A minibinder against a leotiomyceta propanoyl-CoA C-acyltransferase

The starting design was a 67-residue minibinder with two helices, an acidic loop and a C-terminal strand, modelled against propanoyl-CoA C-acyltransferase from leotiomyceta, possibly just one domain of the enzyme.

Target: MTKRAAAAAYKEAGITPKDVKVCELHDCFSANELILLEGLGFSEKGKAHEMVRNGDITYGGKGPVINPSGGLISKGHPLGATGLAQCCELTWQLRGWANTRLVDTDVALQHNLGLGGCVVINVYKRADGQKNRELTDEEVIRSSSWSYNPATQARFVTTEDGEKVRSKKYRSDYALGDTLQKIQSRL

Starting binder: QNRFEELIQLWQEYQAAIASGDADEAQEASREFAQAFIDFLDDDDDDDDDDGDDPNDIELVSVAAPQ

This is the structural model for those sequences.
């Protein structure tokens, strides 16, 4: 499903997987992420684990930065809110609002999955055909109706954040921190 | 505002469509929501008829679902 939807999206958008520098994808599990990397064309079949192991999908890597917003689980959003969060991050990336998360790019890809197994792939481009540039918070405020930069409210889950969750002895005993590390090793 | 409420309504329609498993409906609803989201972020000047030279303008250039 993902492979066919991605191929259609790339053809309609006039790009290849190599043009995608930033991607928000629906990754509920670490094994699912490997399948998605191959289906989206970022990795050859059977080689997505090498891409992850080599750091290719993180900042400074050879591939796209995957889930710079920290992904579904690190935001604490239910599955139903994933698409909204993806849209926020990718538009902030393309507009240059993303501050320290910024990826130099002119195109962004969104992958969203429904509980019924339906996949939707969205591709966004800058209308000016240029790579984004980093805007200061003052520039963001001047170029929008916001009185602050909303992208600065989003942040990556840090190792410290994971330790805070694990140290709290929450009544919820599922291994959230371990799951987050496995799914979001790119951060 | 009415625009924010409208955006939330489109978001809810998209979630219902994608949960239904109907690829055509999900594709249409996603396009409608994503375009409205972009418009919501861009709408600070109602009379700005910029033809795409605005560096903050974003285009939704593809929405695809399987099959």
């Amino acid at each position: 499903m993902t492979k066919r939807a991605a191929a259609a999206a790339y053809k309609e958008a006039g790009i290849t997987p190599k043009d995608v520098k930033v991607c928000e994808l629906h990754d509920c599990f670490s094994a699912n992420e490997l399948i998605l990397l191959e289906g989206l064309g970022f990795s050859e079949k059977g080689k997505a684990h090498e891409m992850v192991r080599n750091g290719d999908i993180t900042y400074g890597g050879k591939g796209p930065v995957i889930n710079p917003s920290g992904g579904l689980i690190s935001k604490g959003h239910p599955l139903g809110a994933t698409g909204l969060a993806q849209c926020c991050e990718l538009t902030w990336q393309l507009r240059g609002w993303a501050n320290t998360r910024l990826v130099d790019t002119d195109v962004a890809l969104q992958h969203n999955l429904g509980l019924g197994g339906c996949v939707v792939i969205n591709v966004y481009k800058r209308a000016d055909g240029q790579k984004n540039r980093e805007l200061t918070d003052e520039e963001v405020i001047r170029s929008s109706s916001w009185s602050y930069n909303p992208a600065t409210q989003a942040r990556f889950v840090t190792t410290e954040d994971g330790e805070k969750v694990r140290s709290k002895k929450y009544r919820s005993d599922y291994a959230l921190g371990d799951t987050l590390q496995k799914i979001q090793s790119r951060l | 505002q009415n625009r924010f409420e409208e955006l939330i309504q489109l978001w809810q329609e998209y979630q219902a469509a994608i949960a239904s498993g109907d690829a055509d409906e999900a594709q249409e609803a996603s396009r409608e929501f994503a375009q409205a989201f972009i418009d919501f972020l861009d709408d600070d000047d109602d009379d700005d008829d910029d033809d795409g030279d605005d560096p903050n303008d974003i285009e939704l250039v593809s929405v695809a679902a399987p099959q």

The binder's first helix lay across target residues Gly80 to Leu84 and Asn112 to Cys118, and its second ran from Leu84 toward Arg95. Its strand paired with the target strand from Ile121 to Lys125. All structures and effects on binding here were computed by structure prediction, and none was measured.

The first variant, D22M with A64V, was predicted to be neutral. In the binder's strand, Val64 kept alanine's backbone hydrogen bond to target Ile121 and its contacts with Ala8 and Ala9, and also reached Ala5. Binder Met22, in a loop, found no consistent partner. The starting design remained the baseline.

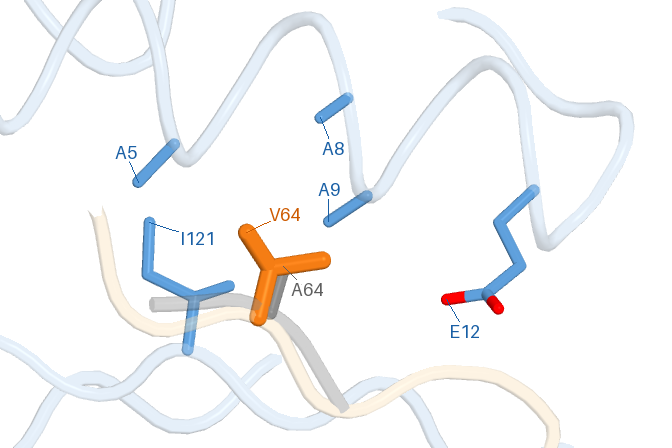
A64V beside target Ala5, Ala8, Ala9 and Ile121, with the old side chain gray, the new one orange and the target's residues blue. In every panel, a dashed line is a polar contact in that particular model; the text goes by what most predictions agree on, which may be fewer bonds.

Q15F with R31M was disfavored by the calculation and dropped. The original helical residues had only grazed target Asn112 and Glu12, respectively. The variant could not be placed reliably, so its contacts offered no explanation.

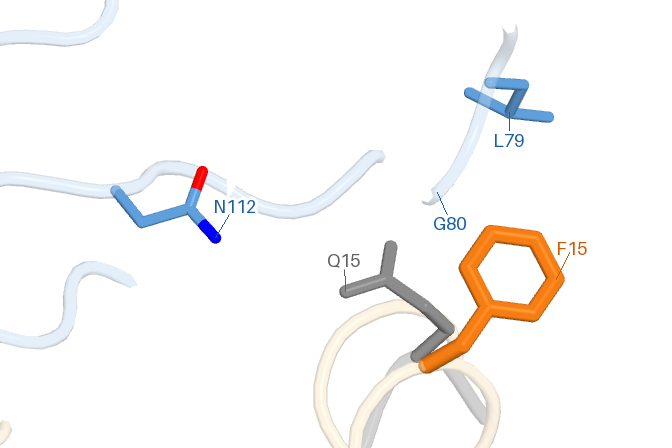
Q15F with target Leu79, Gly80 and Asn112.

A19D with A65V was expected to enhance affinity and became the baseline. Near the end of the binder's first helix, Ala19 had scarcely reached the target, whereas Asp19 lay against target Leu115 and hydrogen-bonded to the backbones of Leu115 and Gly116. A carboxylate suits exposed loop amides, and binder Val65 remained peripheral, so the aspartate seemed the likelier contributor.

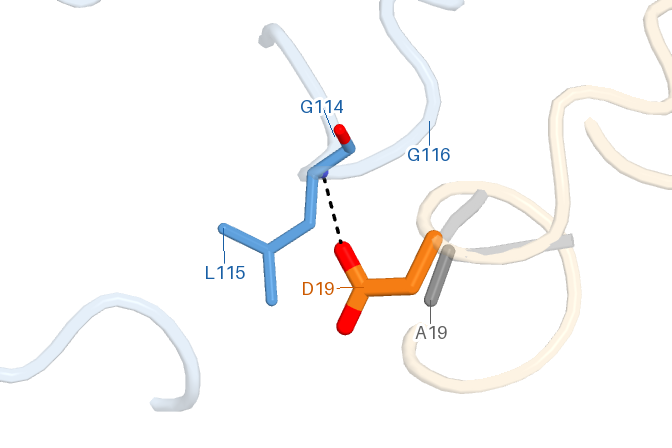
A19D beside target Gly114, Leu115 and Gly116.

With I18E and P66L, predicted affinity decreased, and the baseline stood. Binder Ile18 had nestled among target Asn112, Leu113, Gly114, Cys118 and Val120. Glutamate gained a backbone bond to Gly116 but lost Leu113 and Cys118, perhaps because charge suited this largely nonpolar patch poorly. In the binder's tail, Leu66 traded proline's packing against target Val119 for a backbone bond.

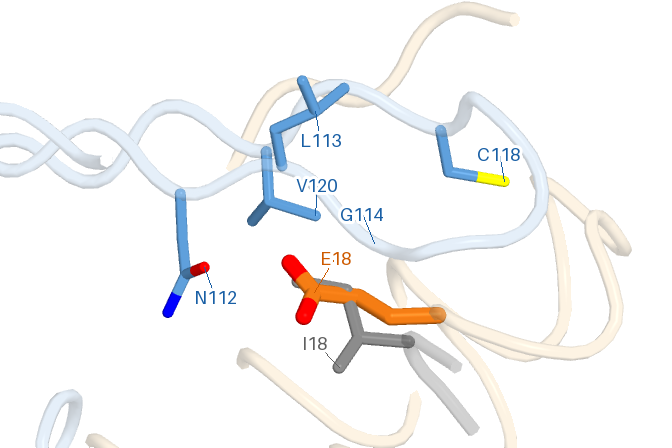
I18E among target Asn112, Leu113, Gly114, Cys118 and Val120.

Q12H with V65I left predicted binding essentially unchanged and was not kept. Binder position 12 faced no steady partner with either side chain, and Ile65, like valine, only brushed the target around Ala5 and Val119.

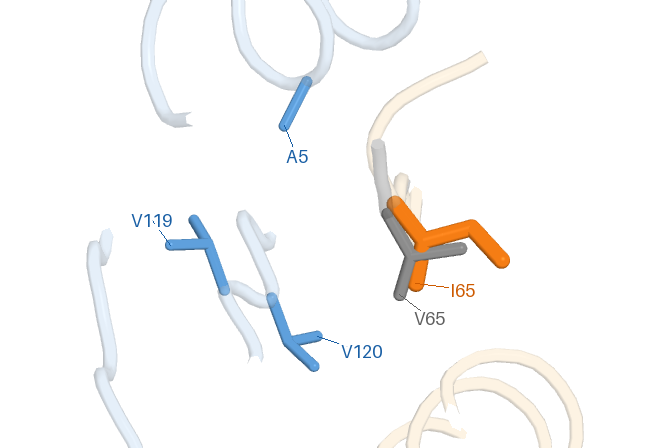
V65I near target Ala5, Val119 and Val120.

F4W with W11I was also predicted to be neutral and was set aside. In the binder's first helix, Trp4 reached target Ile183, Arg186 and Leu187, where phenylalanine had made no lasting contact. The smaller Ile11 touched target Leu84 instead of Gly80. Gains and losses may have cancelled.

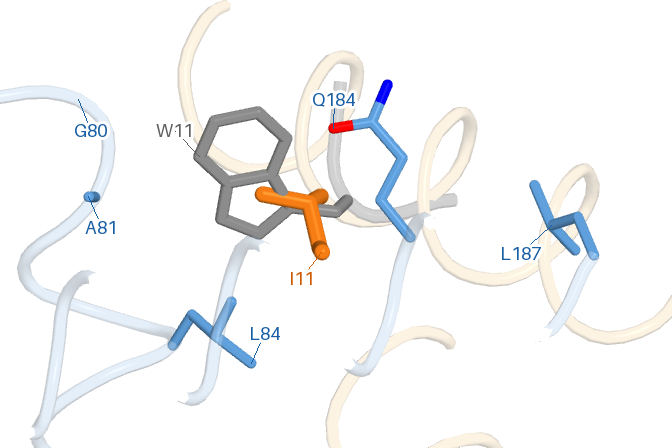
W11I with target Gly80, Ala81 and Leu84.

G21R, D44T and A64S together were predicted to diminish binding sharply and were rejected. In the binder's acidic loop, Thr44 lost aspartate's hydrogen bonds to target Ser145 and Trp146, making a backbone bond to Arg186 instead. Ser64 preserved the strand pairing but put a hydroxyl among the target's alanines. Arg21 hardly touched the target, yet nearby binder Ile18 lost Asn112, Leu113 and Val120, so replacing the flexible glycine may have disturbed the turn between the helices.

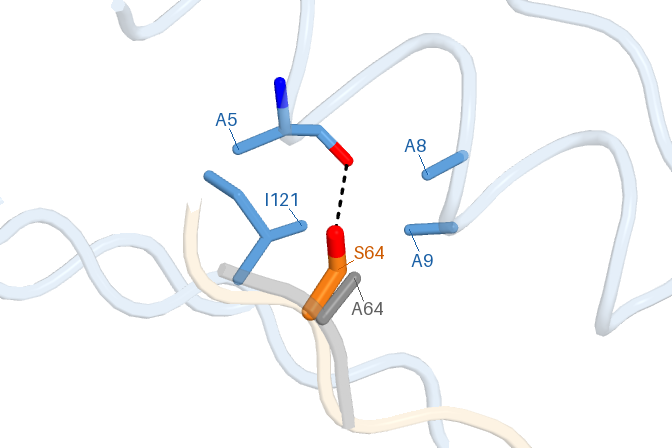
A64S beside target Ala5, Ala8, Ala9 and Ile121.

The calculation favored Y14F with F37T, which became the baseline. Binder Phe14 gave up tyrosine's hydrogen bond to target Asn112 but stayed against it and added Val120. In the second helix, Thr37 kept target Leu84 and Cys87 and relinquished Cys88, which binder Leu41 picked up along with Trp92. Removing the bulky ring may have let that helix settle differently, although neither mutation was tested alone.

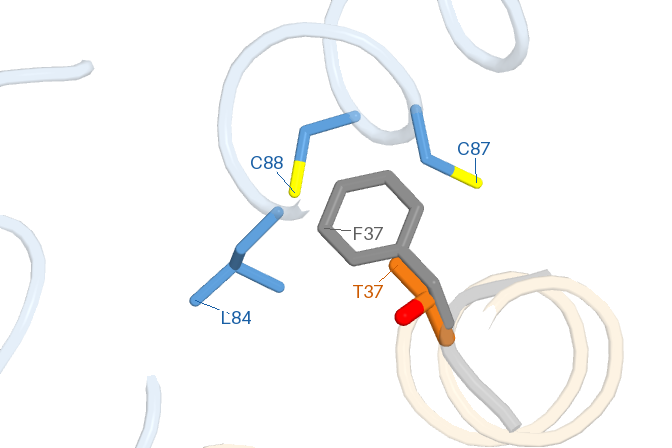
F37T beside target Leu84, Cys87 and Cys88, with the old binder laid onto the new pose.

A23M, D43Y and I58A were predicted to be deleterious and were discarded. Binder positions 23 and 43 stayed marginal. At the start of the binder's strand, Ile58 had rested against target Leu94, Arg95, Tyr124 and Arg126, whereas alanine reached only Thr91 and Leu94. Binder Asn56 also let go of target Arg95, suggesting that the isoleucine had anchored this corner.

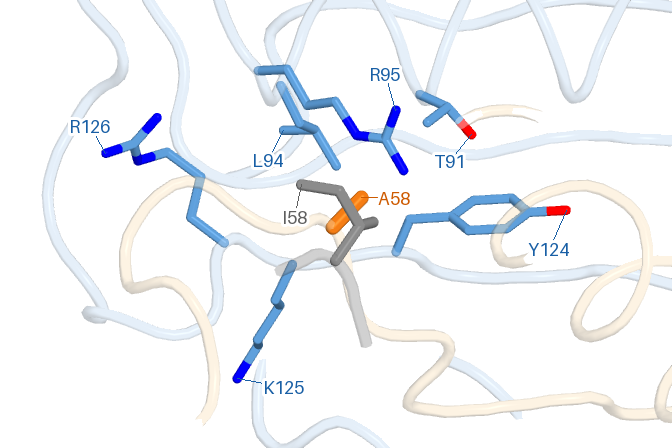
I58A among target Leu94, Arg95, Tyr124 and Arg126.

Q15A with L41P was expected to reduce affinity, leaving the baseline in place. Binder position 15 had no steady contact before or after. Leu41 had fitted against target Cys88, Thr91 and Trp92, with a backbone bond to Trp146, and proline exchanged all this for contact with Arg95 and Trp97. It probably both vacated a hydrophobic site and distorted the end of the helix.

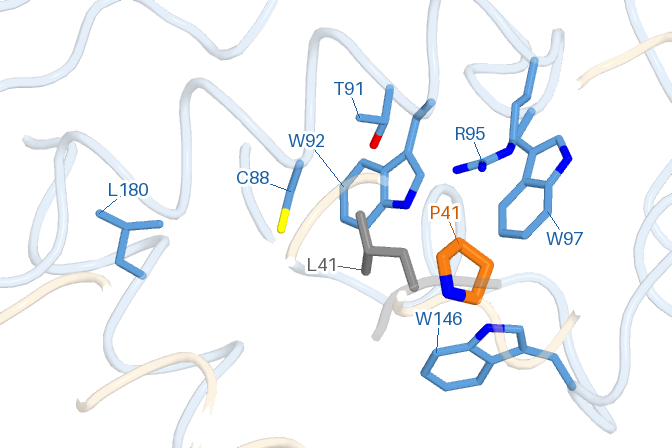
L41P with target Cys88, Thr91, Trp92, Arg95, Trp97 and Trp146.

I18M, D42K and N56K were predicted to boost binding and were carried forward. Binder Met18 kept all of isoleucine's partners. Lys42, ending the second helix, lost aspartate's salt bridge to target Arg95 but lay against that residue and bonded through its backbone to Ser145. Binder Asp57 paired with the arginine in this model, while Lys56 surrendered asparagine's bonds to target Arg95, Trp97 and Ser143. With such mixed changes, the contacts did not single out a cause.

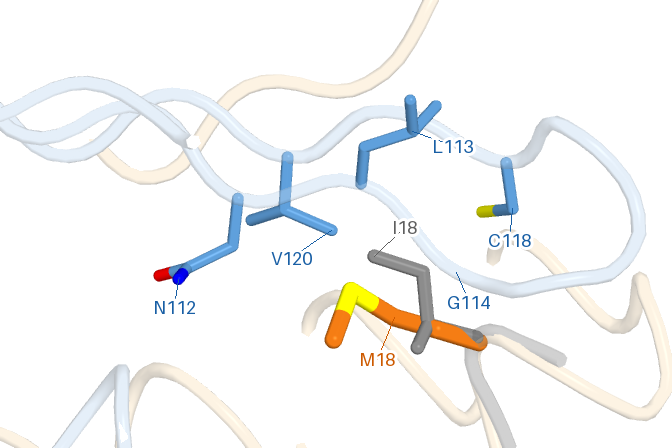
I18M among target Asn112, Leu113, Gly114, Cys118 and Val120.

For K42E with L60S, predicted affinity decreased, and the baseline held. Binder Glu42 restored a salt bridge to target Arg95 but lost the backbone bonds to Ser145. In the strand, Ser60 kept target Tyr124 but lost leucine's contact with Asn122, and neighboring binder Val61 slipped off Val123 and Lys125. The salt bridge apparently could not offset these losses.

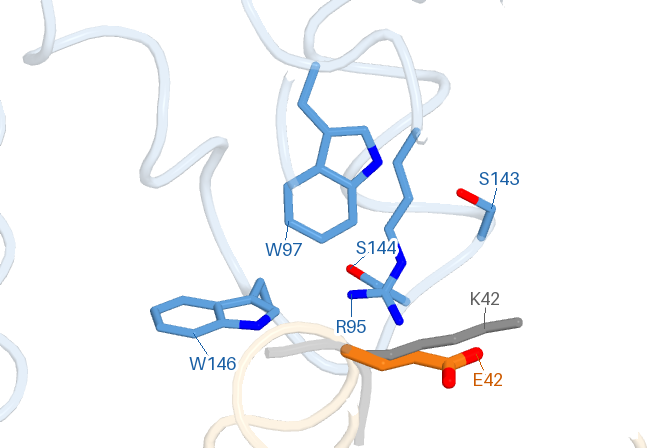
K42E near target Arg95, Trp97, Ser144 and Trp146.

E59V with Q67N was disfavored by the calculation and not retained. Binder Val59 preserved glutamate's backbone bond to target Lys125 and its contact with Ala127. At the binder's C-terminus, Asn67 moved from glutamine's partners, target Arg4 and Ala8, to Met1 and Gly117. Binder Val61 again lost target Val123 and Lys125, hinting at a less well seated strand.

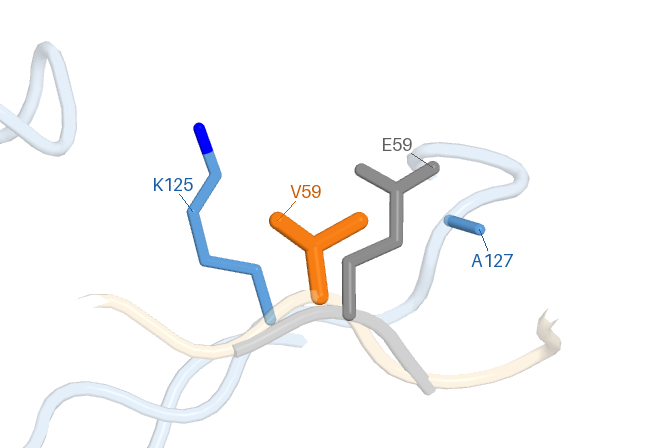
E59V beside target Lys125 and Ala127.

D57Y with Q67D was predicted to diminish binding, so the baseline stayed. Just before the binder's strand, Tyr57 kept the backbone bond to target Ala127 but could not form aspartate's salt bridge to Arg95. Binder Ile38 and Lys42 also lost their hold on that arginine, and Asp67 only skimmed target Arg4. Either loss could have mattered.

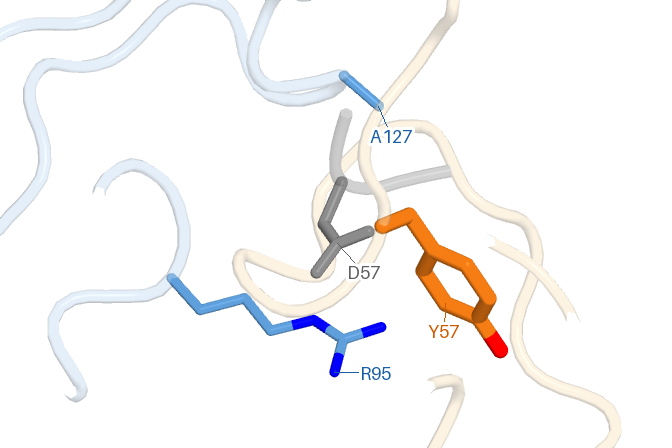
D57Y beside target Arg95 and Ala127.

D19E, S62I and V65I were predicted to be neutral overall and were not adopted. Binder Glu19 touched target Gly114 but lost aspartate's bond to Leu115. In the strand, Ile62 gave up serine's hydrogen bonds to target Glu12 and Val123 and lay against Asn122. Binder Ile65 gained a backbone bond to target Val119 and contact with Arg4 and Ala5, which may have compensated.

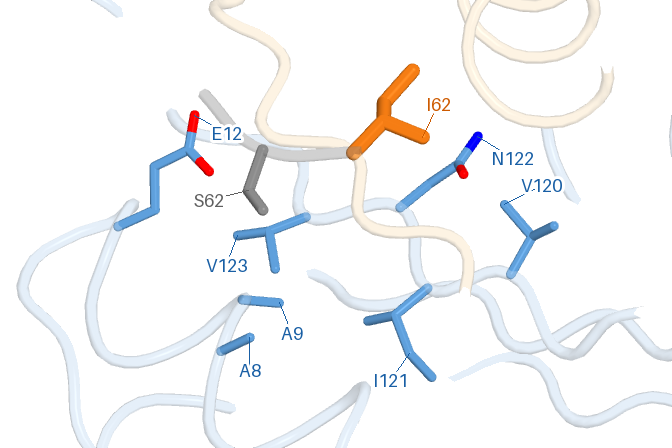
S62I with target Ala9, Glu12, Asn122 and Val123.

F4L with D57N was expected to reduce affinity and was dropped. By this stage binder Phe4 sat against target Leu84, Ile183, Gln184 and Leu187, whereas leucine made only glancing contacts. Binder Asn57, like tyrosine before it, kept the bond to target Ala127 but lost the Arg95 salt bridge. That repetition suggested the charge mattered, though neither variant isolated it.

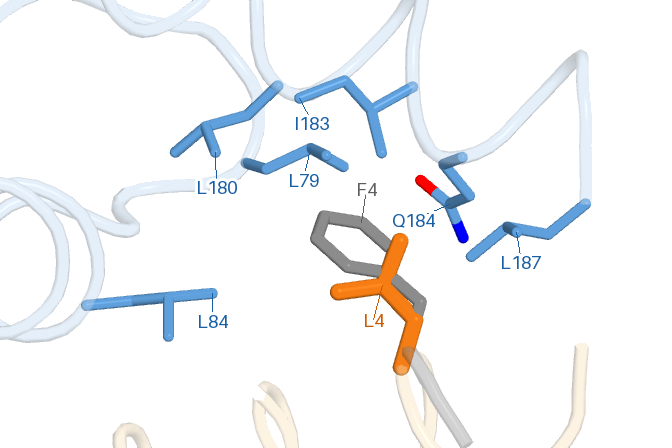
F4L with target Leu84, Leu180, Ile183, Gln184 and Leu187.

The best design was therefore the baseline carrying Y14F, I18M, A19D, F37T, D42K, N56K and A65V. The calculation favored it strongly over the start, and its interface was predicted with confidence.

Final binder: QNRFEELIQLWQEFQAAMDSGDADEAQEASREFAQATIDFLKDDDDDDDDDGDDPKDIELVSVAVPQ

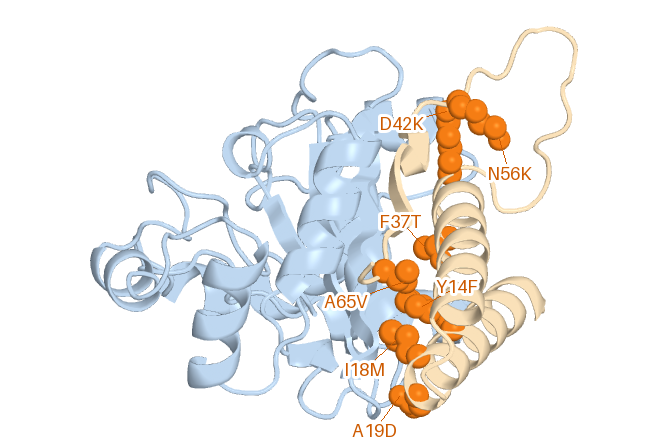
The whole final complex, with the target pale blue, the binder pale orange and the side chains that differ from the start as orange spheres.

The predictions favored a binder whose strand paired with target Ile121 to Lys125, flanked by nonpolar anchors: Ile58 against target Leu94 and Tyr124, and Leu60 against Asn122 and Tyr124. On the binder's helices they favored an aromatic at 4 near target Ile183, phenylalanine at 14 and methionine or isoleucine at 18 over Asn112 and Val120, a compact threonine at 37 beside Leu84, and leucine at 41 against Cys88 and Trp92. The preferred polar contacts joined binder Asp19 to the target's Leu115 backbone, Lys42 and Asp44 to Ser145, and Asp57 to Arg95.

Because mutations always came in groups, these preferences remained inferences. The changes the predictions argued against were charge at binder position 18, proline at 41, small side chains at 58 or 60, loss of the acid at 57, and especially the combination of G21R, D44T and A64S.